# A nanobody against ytfP

The target is the gamma-glutamylcyclotransferase family protein ytfP from Sporocytophaga.

Target sequence: MYLCSVKIEKIFVYGTLRKGGTAYHLMSSCMLLEEGITVSGFKLYDAGEYPFAFYTADPMDIITGDMFEIKEDILISLDEYEGEEYRKKVLPGFDCYIYILNKNNAPFLPVVSGGDWLLYKK

Starting nanobody, numbered sequentially along the chain: DVQLVESGGGLVQAGGSLGLSCAASGTSSNFFQWGWYRQAPGKQREMVATSYRTGSITYADSAKGRFTISRDNAKNTVYLQMNSLKPEDTAVYYCNYASKRSYGGFEDYWGQGTQVTVSS

Computed backbone of the complex, before any changes:
């Protein structure tokens, strides 16, 4: 008997890919597991049309996002899409990935007040 | 800038077939996904079939087994072959091309849309 399986991963998204975000249609092939969950230790910064998450380790810093299942081959395509500005990390305390700012220092950008991109851009 | 030129829509009887095409000009090899969405009156736009730069392909459940997406990289064109069409496939079909920004985020491009009407 021959079996073939596709590896399934999880990602946490906090910006334009969220349900209701400007790029949500790009997640059409992914299963939305939970929307509007909060995670601590991050700040969001406003890059204009999209945010960056920056890891602060401060439990008082919270961000809001959505969690998706994603097939590994789609995740590889998304990694290429996110480019050099982001790095993919395992979200502390969760079994999922997050894309965070690929820099060691906080960016010189406005902070997204409240840590919720969709509410902030309203 | 990417420009998308769609063709192939029309009126067809239930059980029939149509082929759609979407030719891109501009930058074409640096995309995340390139595929087809549709929107019926009073409904939200939904994915039908998409191809990823990596070669992966996905279909909506409603399209599986009936629709086939393919891509010709030399002609910079994506195709949707629709077989066994049903009245519920009636919609405006849109080509979507999502590409990488140099600073990050998304640039996506939409075709003008082409009407597919399936008579019972």
């Amino acid at each position: 008997m021959y079996l073939c399986s596709v590896k399934i991963e999880k990602i946490f998204v906090y910006g334009t890919l969220r349900k209701g975000g400007t790029a949500y249609h790009l997640m059409s092939s992914c299963m939305l597991l939970e929307e509007g969950i909060t995670v601590s230790g991050f700040k969001l910064y406003d890059a204009g049309e999209y945010p960056f998450a920056f890891y602060t380790a401060d439990p008082m810093d919270i961000i809001t996002g959505d969690m998706f299942e994603i097939k590994e081959d789609i995740l590889i395509s998304l990694d290429e899409y996110e480019g050099e500005e982001y790095r993919k990390k395992v979200l502390p305390g969760f079994d999922c990935y997050i894309y965070i700012l690929n820099k060691n220092n906080a960016p010189f950008l406005p902070v997204v007040s409240g840590g919720d991109w969709l509410l902030y851009k309203k | 800038d990417v420009q998308l030129v769609e063709s192939g829509g029309g009126l067809v009887q239930a059980g029939g077939s149509l082929g759609l095409s979407c030719a891109a000009s501009g930058t074409s090899s640096n995309f995340f996904q390139w595929g087809w969405y549709r929107q019926a009156p009073g409904k939200q736009r939904e994915m039908v079939a998409t191809s990823y730069r990596t070669g992966s392909i996905t279909y909506a459940d409603s399209a599986k087994g009936r629709f086939t997406i393919s891509r010709d990289n030399a002609k910079n064109t994506v195709y949707l072959q629709m077989n066994s069409l049903k009245p519920e496939d009636t919609a405006v079909y849109y080509c979507n091309y999502a590409s990488k920004r140099s600073y990050g985020g998304f640039e996506d491009y939409w075709g003008q849309g082409t009407q597919v009407t399936v008579s019972s």

All structures and binding outcomes here are computed, not measured.

## CDR3 and its neighbouring loops

Does the nanobody variant with Gly105Ile and Phe106Val qualify as an improvement? It doesn't; predicted binding goes down. In the starting nanobody, the Gly105 backbone hydrogen-bonds to target Tyr81, and Phe106 rests against target Leu17, Leu26 and Tyr81. The variant has no reliable pose, perhaps because branched side chains stiffen the loop while valine covers less surface than a ring.

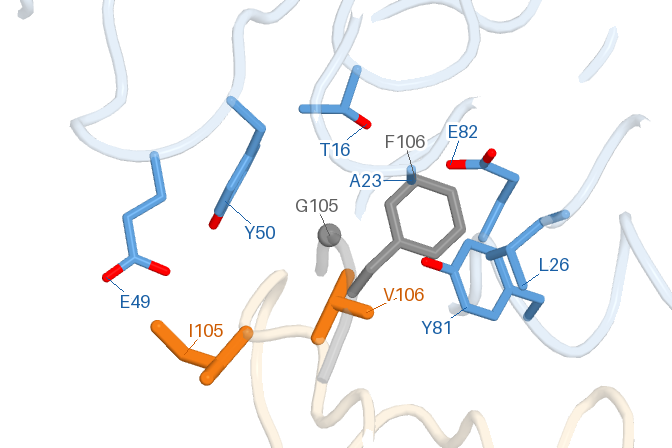
Gly105Ile and Phe106Val near target Leu26 and Tyr81, with old side chains gray, new ones orange and target residues blue. Here and below, any dashes link polar atoms that lie close in one sampled model; a bond that most other predictions lack is treated as absent in the text.

How does Asn30Arg with Tyr103Phe compare with the parent sequence, the best design so far? It outperforms it in predicted affinity, and both mutations carry forward. Binder Asn30 has no steady partner, whereas arginine reaches the backbone of target Tyr81. Binder residue 103 trades a backbone hydrogen bond to target Tyr50 for packing against target Leu17, Tyr86 and Tyr99, a pocket that plausibly suits a ring without a hydroxyl.

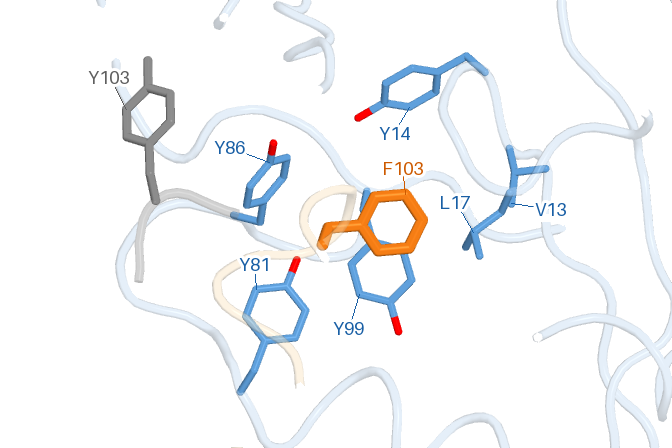
Tyr103Phe near target Leu17, Tyr86 and Tyr99, with the old binder laid onto the new pose.

Would Lys100Tyr with Phe106Pro be worth keeping? No, predicted binding declines sharply, and the pose becomes uncertain. Binder Lys100 hydrogen-bonds to the backbone of target Leu78, while Phe106 covers target Leu17, Ala23, Leu26 and Leu78. Tyrosine may not fit where slender lysine does, and proline probably cannot span that hydrophobic patch.

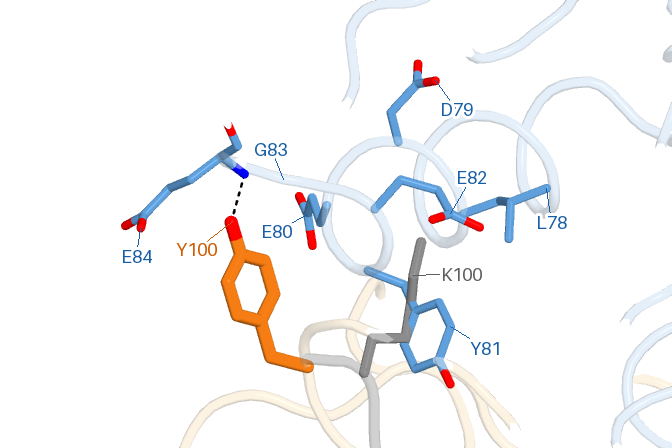
Lys100Tyr near target Leu78, Glu80 and Tyr81.

Is it true that Gln33Tyr with Phe103Tyr binds less tightly than the parent sequence? True, far less tightly in the prediction, with no dependable placement. Binder Gln33 lies against target Leu26, where a ring may be too bulky. Restoring the hydroxyl at binder position 103 could also disfavour burial beside target Leu17.

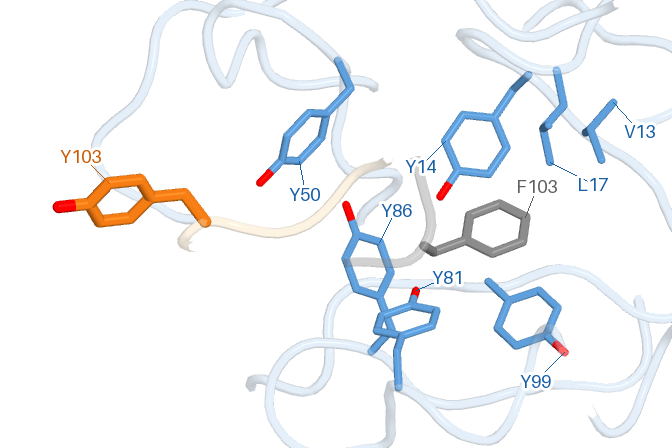
Phe103Tyr near target Leu17, Tyr86 and Tyr99, with the variant laid onto the earlier pose.

With Phe103Trp and Phe106Leu, does the nanobody no longer bind as well? It is predicted to bind much less well, and its position is unresolved. Both binder phenylalanines contact target Leu17 in the parent sequence. Tryptophan may overfill one site, or leucine underfill the other.

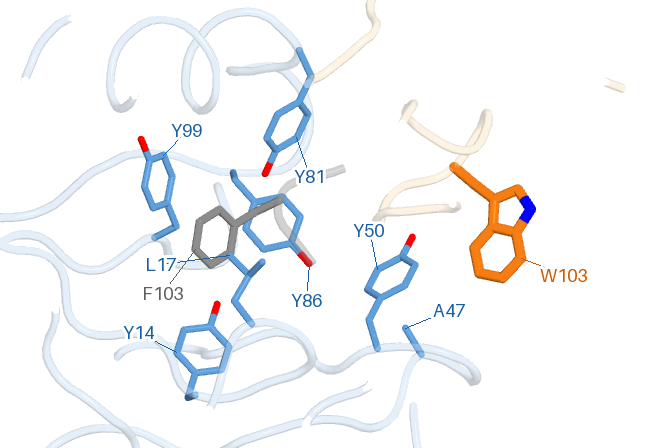
Phe103Trp near target Leu17, Tyr50 and Tyr86, with the variant laid onto the earlier pose.

Is Ile57Arg with Asp108Pro going to bind worse? Yes, far worse by prediction, without a credible pose. Binder Ile57 only grazes target Met1, but Asp108 hydrogen-bonds to target His25. Proline's side chain cannot make that bond and restricts the backbone, a possible cause that the pair does not isolate.

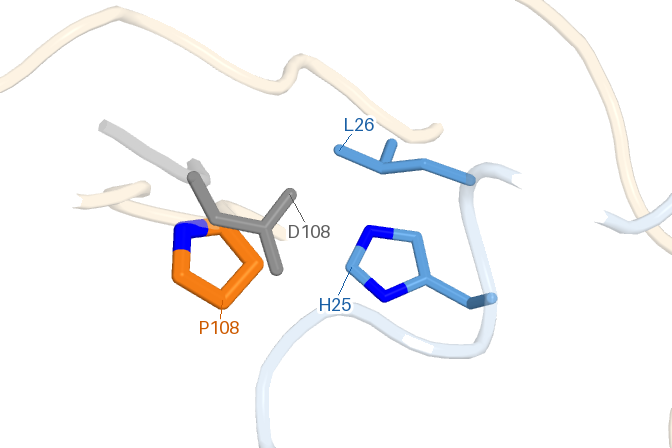
Asp108Pro near target His25 and Leu26.

## The loops facing the target's helices

Does Phe32His with Ile57Trp count as a gain? It doesn't; predicted binding drops steeply, leaving no trustworthy pose. Binder Phe32, in CDR1, nestles against target Leu26, Ser77 and Leu78, where histidine may be too polar. Tryptophan adds bulk at a binder position that hardly meets the target.

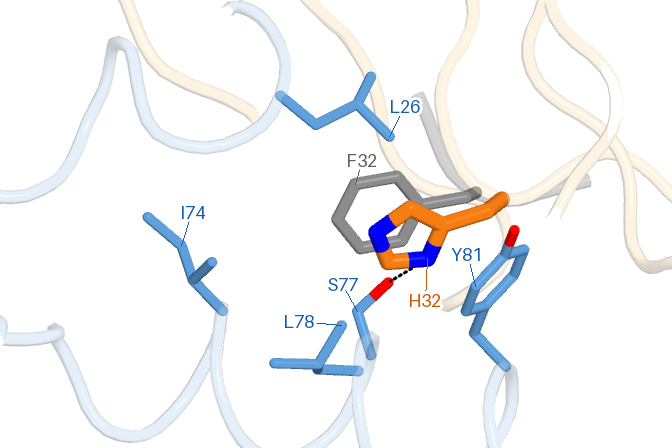
Phe32His near target Leu26, Ser77 and Leu78.

How does Tyr52Phe with Ser56Ala compare with the parent sequence? Its predicted affinity is higher, and both CDR2 mutations are kept. Removing the hydroxyls costs hydrogen bonds to target Ser29 and Asp73, yet binder Phe52 packs against target Ile74 and Ser77, and Ala56 stays against target Asp73. Binder Thr58 also gains contact with target Ile74. Closer packing may outweigh bonds for which water competes.

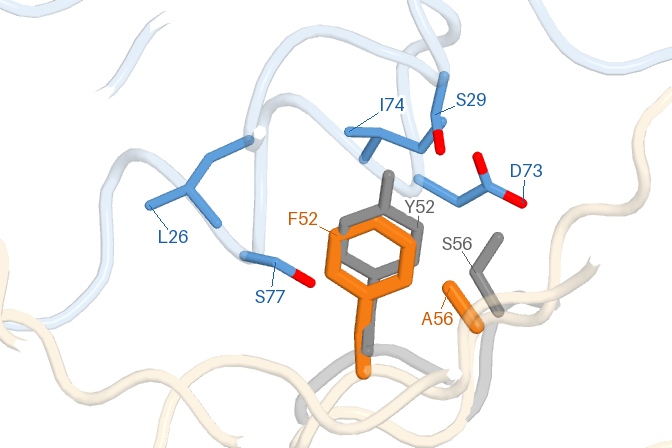
Tyr52Phe and Ser56Ala near target Ser29, Asp73, Ile74 and Ser77.

Would Ala98Trp with Phe106Tyr be worth adopting? No, modelled binding declines greatly, and no clear pose emerges. Binder Ala98 and Phe106 both touch target Leu26 in the parent sequence. Tryptophan could crowd that spot, while tyrosine brings a hydroxyl to a nonpolar surface.

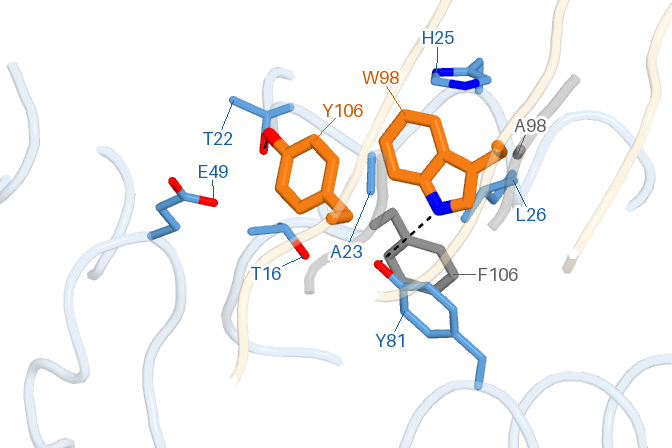
Ala98Trp and Phe106Tyr near target Ala23, His25 and Leu26.

Is it true that Thr58Tyr with Arg101Gly binds less tightly? True, predicted binding is far weaker and the placement unreliable. Binder Thr58 hydrogen-bonds to target Ser29 and sits against target Ile74, a space perhaps too small for tyrosine. Binder Arg101 merely brushes target Tyr81, though glycine could loosen CDR3.

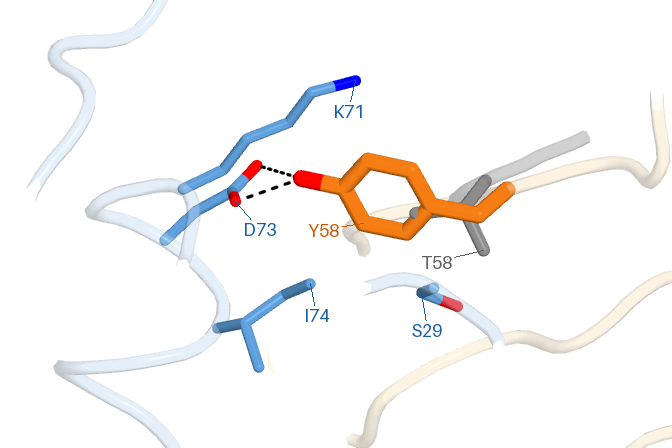
Thr58Tyr near target Ser29 and Ile74.

With Phe32Tyr and Gln33Ala, does the nanobody fall behind the parent sequence? Yes, it is expected to bind much less well, and it lacks a settled pose. Binder Phe32 contacts target Ser77 and Leu78, where an added hydroxyl may be hard to bury. Alanine probably cannot reach target Leu26 as Gln33 does.

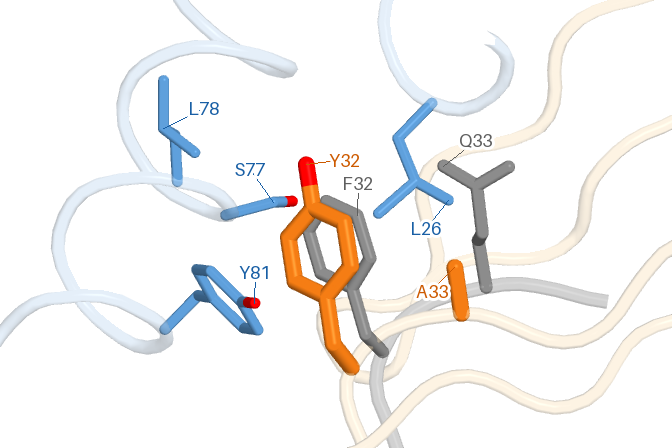
Phe32Tyr and Gln33Ala near target Leu26, Ser77 and Leu78.

Will Thr58Val with Lys100Gln bind worse? Yes, much worse in the prediction, with the pose in doubt. Valine keeps threonine's shape but lacks the hydroxyl for bonding to target Ser29. Glutamine shortens and neutralises binder Lys100, which bonds to the backbone of target Leu78 and Glu80. Either change could matter.

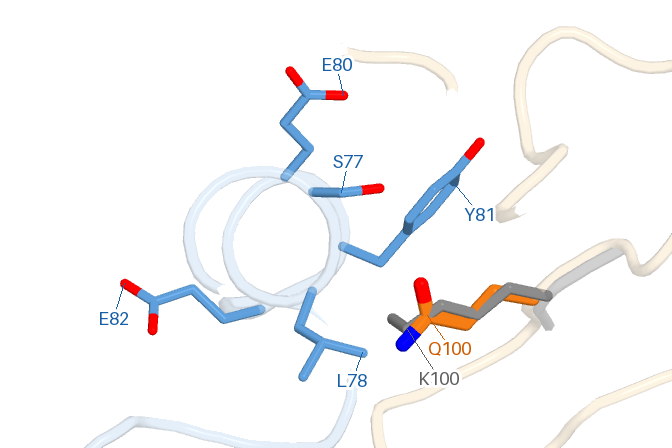
Lys100Gln near target Leu78 and Glu80.

Does Thr54Ser with Asn96Leu qualify as an improvement? It does; predicted binding goes up, and both mutations join the parent sequence. Binder Ser54 keeps the hydrogen bond to target Ser77, adds bonds to that residue and the target's Asp73 backbone, and touches target Ile76. Losing a methyl may let CDR2 settle closer. Binder residue 96 only skims target His25 and Leu26 before and after, so its contacts explain little.

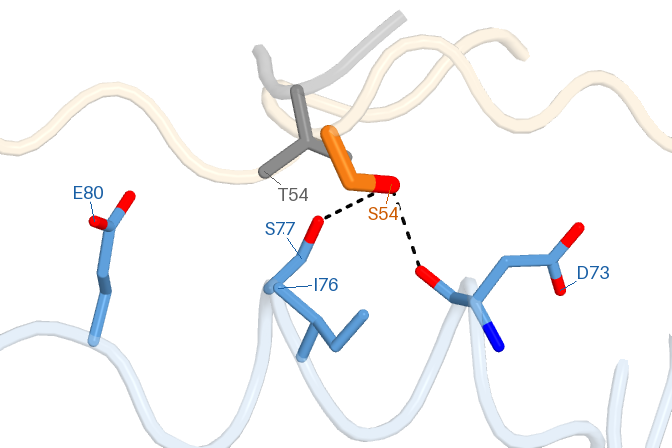
Thr54Ser near target Asp73, Ile76 and Ser77.

## The CDR3 tip and surrounding contacts

Would Ala98Ile with Gly104Leu be worth keeping? No, computed binding falls heavily, with no convincing pose. Binder Ala98 touches target Leu26, and the Gly104 backbone bonds to target Thr16. Both sites may lack room for larger side chains, and the turn may depend on glycine's flexibility.

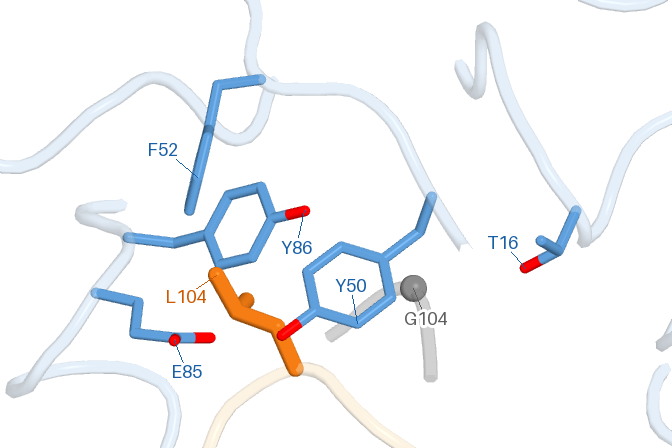
Gly104Leu near target Thr16, Tyr50 and Tyr86, with the variant laid onto the earlier pose.

Is it true that Phe32Tyr with Ser102Ala binds less tightly? True, predicted binding is far weaker, and the variant cannot be placed reliably. Binder Phe32 meets target Leu26, Ser77 and Leu78, while Ser102 rests on target Tyr50. Another setback with Tyr32 suggests its hydroxyl is unwelcome, although neither variant tests it alone.

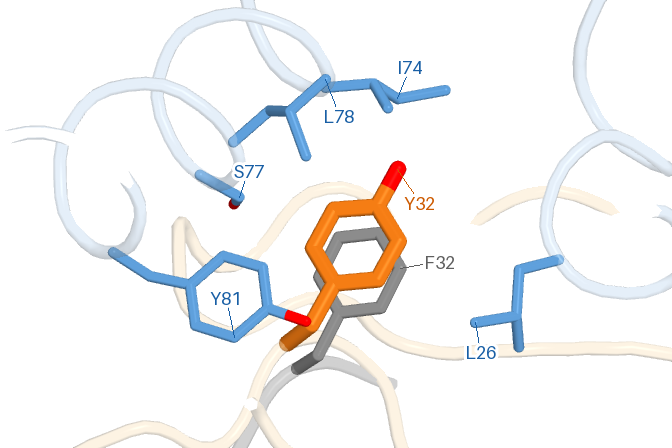
Phe32Tyr near target Leu26, Ser77 and Leu78.

With Arg53Leu and Phe106His, does the nanobody no longer bind as well? It is modelled to bind far less well. Binder residue 53 loses its salt bridge to target Glu80 and hydrogen bond to target Tyr81. The more polar His106 keeps no steady contact where phenylalanine covers target Leu17, Ala23 and Leu26. Both losses plausibly contribute.

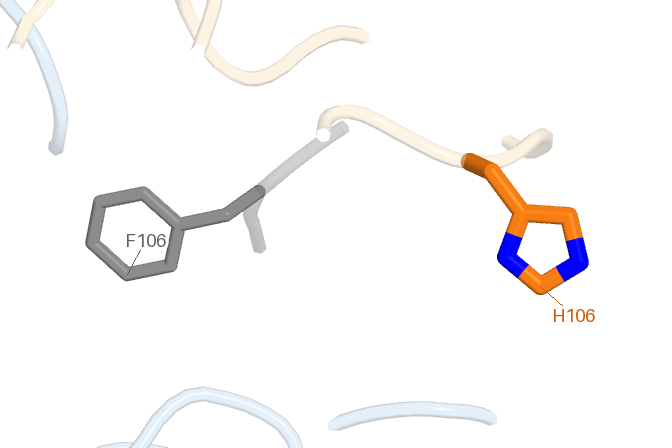
Phe106His, with the old binder laid onto the new pose and no target residue close enough to draw.

How does Lys100Met with Arg101Ile compare with the parent sequence? It comes out ahead in predicted affinity, and both mutations stay. Binder Met100 gives up lysine's hydrogen bonds but keeps target Leu78 and gains target Tyr86, which may suit a flexible, nonpolar chain. Binder Ile101 forfeits a salt bridge to target Glu49 and scarcely reaches target Glu85, to which binder Ser102 now hydrogen-bonds.

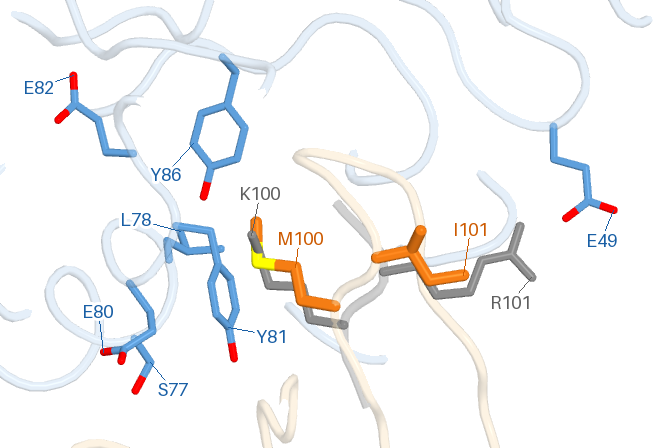
Lys100Met and Arg101Ile near target Glu49, Leu78 and Tyr86.

Is Thr58Asn with Phe103Leu going to bind worse? Yes, far worse by prediction. Binder Asn58 keeps the bond to target Ser29 and adds one to target Lys71, but leaves target Ile74. Binder Leu103 holds target Leu78, Tyr86 and Tyr99 while losing target Val13 and Leu17. New polar contacts apparently fail to offset the lost packing.

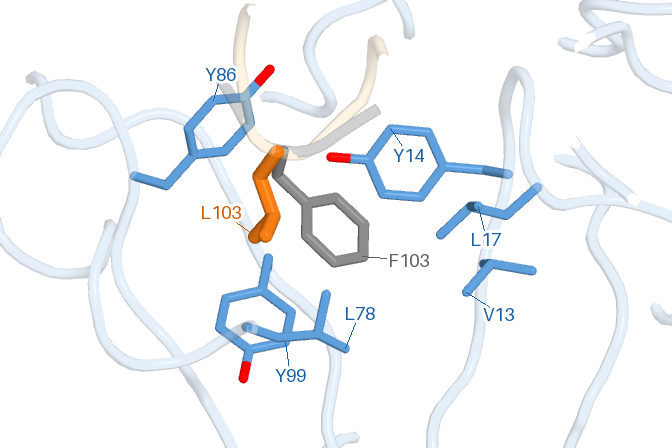
Phe103Leu near target Val13, Leu17, Tyr86 and Tyr99.

## The whole interface

The best design carries Asn30Arg, Tyr52Phe, Thr54Ser, Ser56Ala, Asn96Leu, Lys100Met, Arg101Ile and Tyr103Phe, and is predicted to bind far better than the start.

Final sequence: DVQLVESGGGLVQAGGSLGLSCAASGTSSRFFQWGWYRQAPGKQREMVATSFRSGAITYADSAKGRFTISRDNAKNTVYLQMNSLKPEDTAVYYCLYASMISFGGFEDYWGQGTQVTVSS

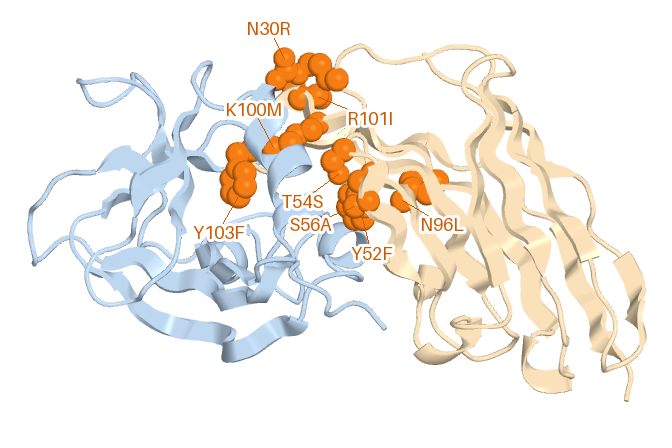
The final complex, with the target pale blue, the binder pale orange and mutated side chains as orange spheres.

Because the mutations come in pairs, preferences at single positions are inferences. The predictions favor a hydrophobic centre: binder Phe103 among target Val13, Leu17, Leu78, Tyr86 and Tyr99; Phe106 over target Leu17, Ala23 and Leu26; and Phe32 and Met100 against target Leu78. Binder Phe52 extends the packing to target Ile74.

Around this centre, they favor matched polar groups: binder Arg30 and Arg53 opposite target Glu84 and Glu80, Ser54 and Thr58 bonding to target Ser77 and Ser29, Gln33 at target Leu26, and Asp108 at target His25, which the framework's Tyr37 and Trp110 also contact.

They favor keeping binder positions 56, 98, 104 and 105 small, avoiding proline at 106 and 108, and leaving the phenylalanines at 32, 103 and 106 no larger, smaller or more polar.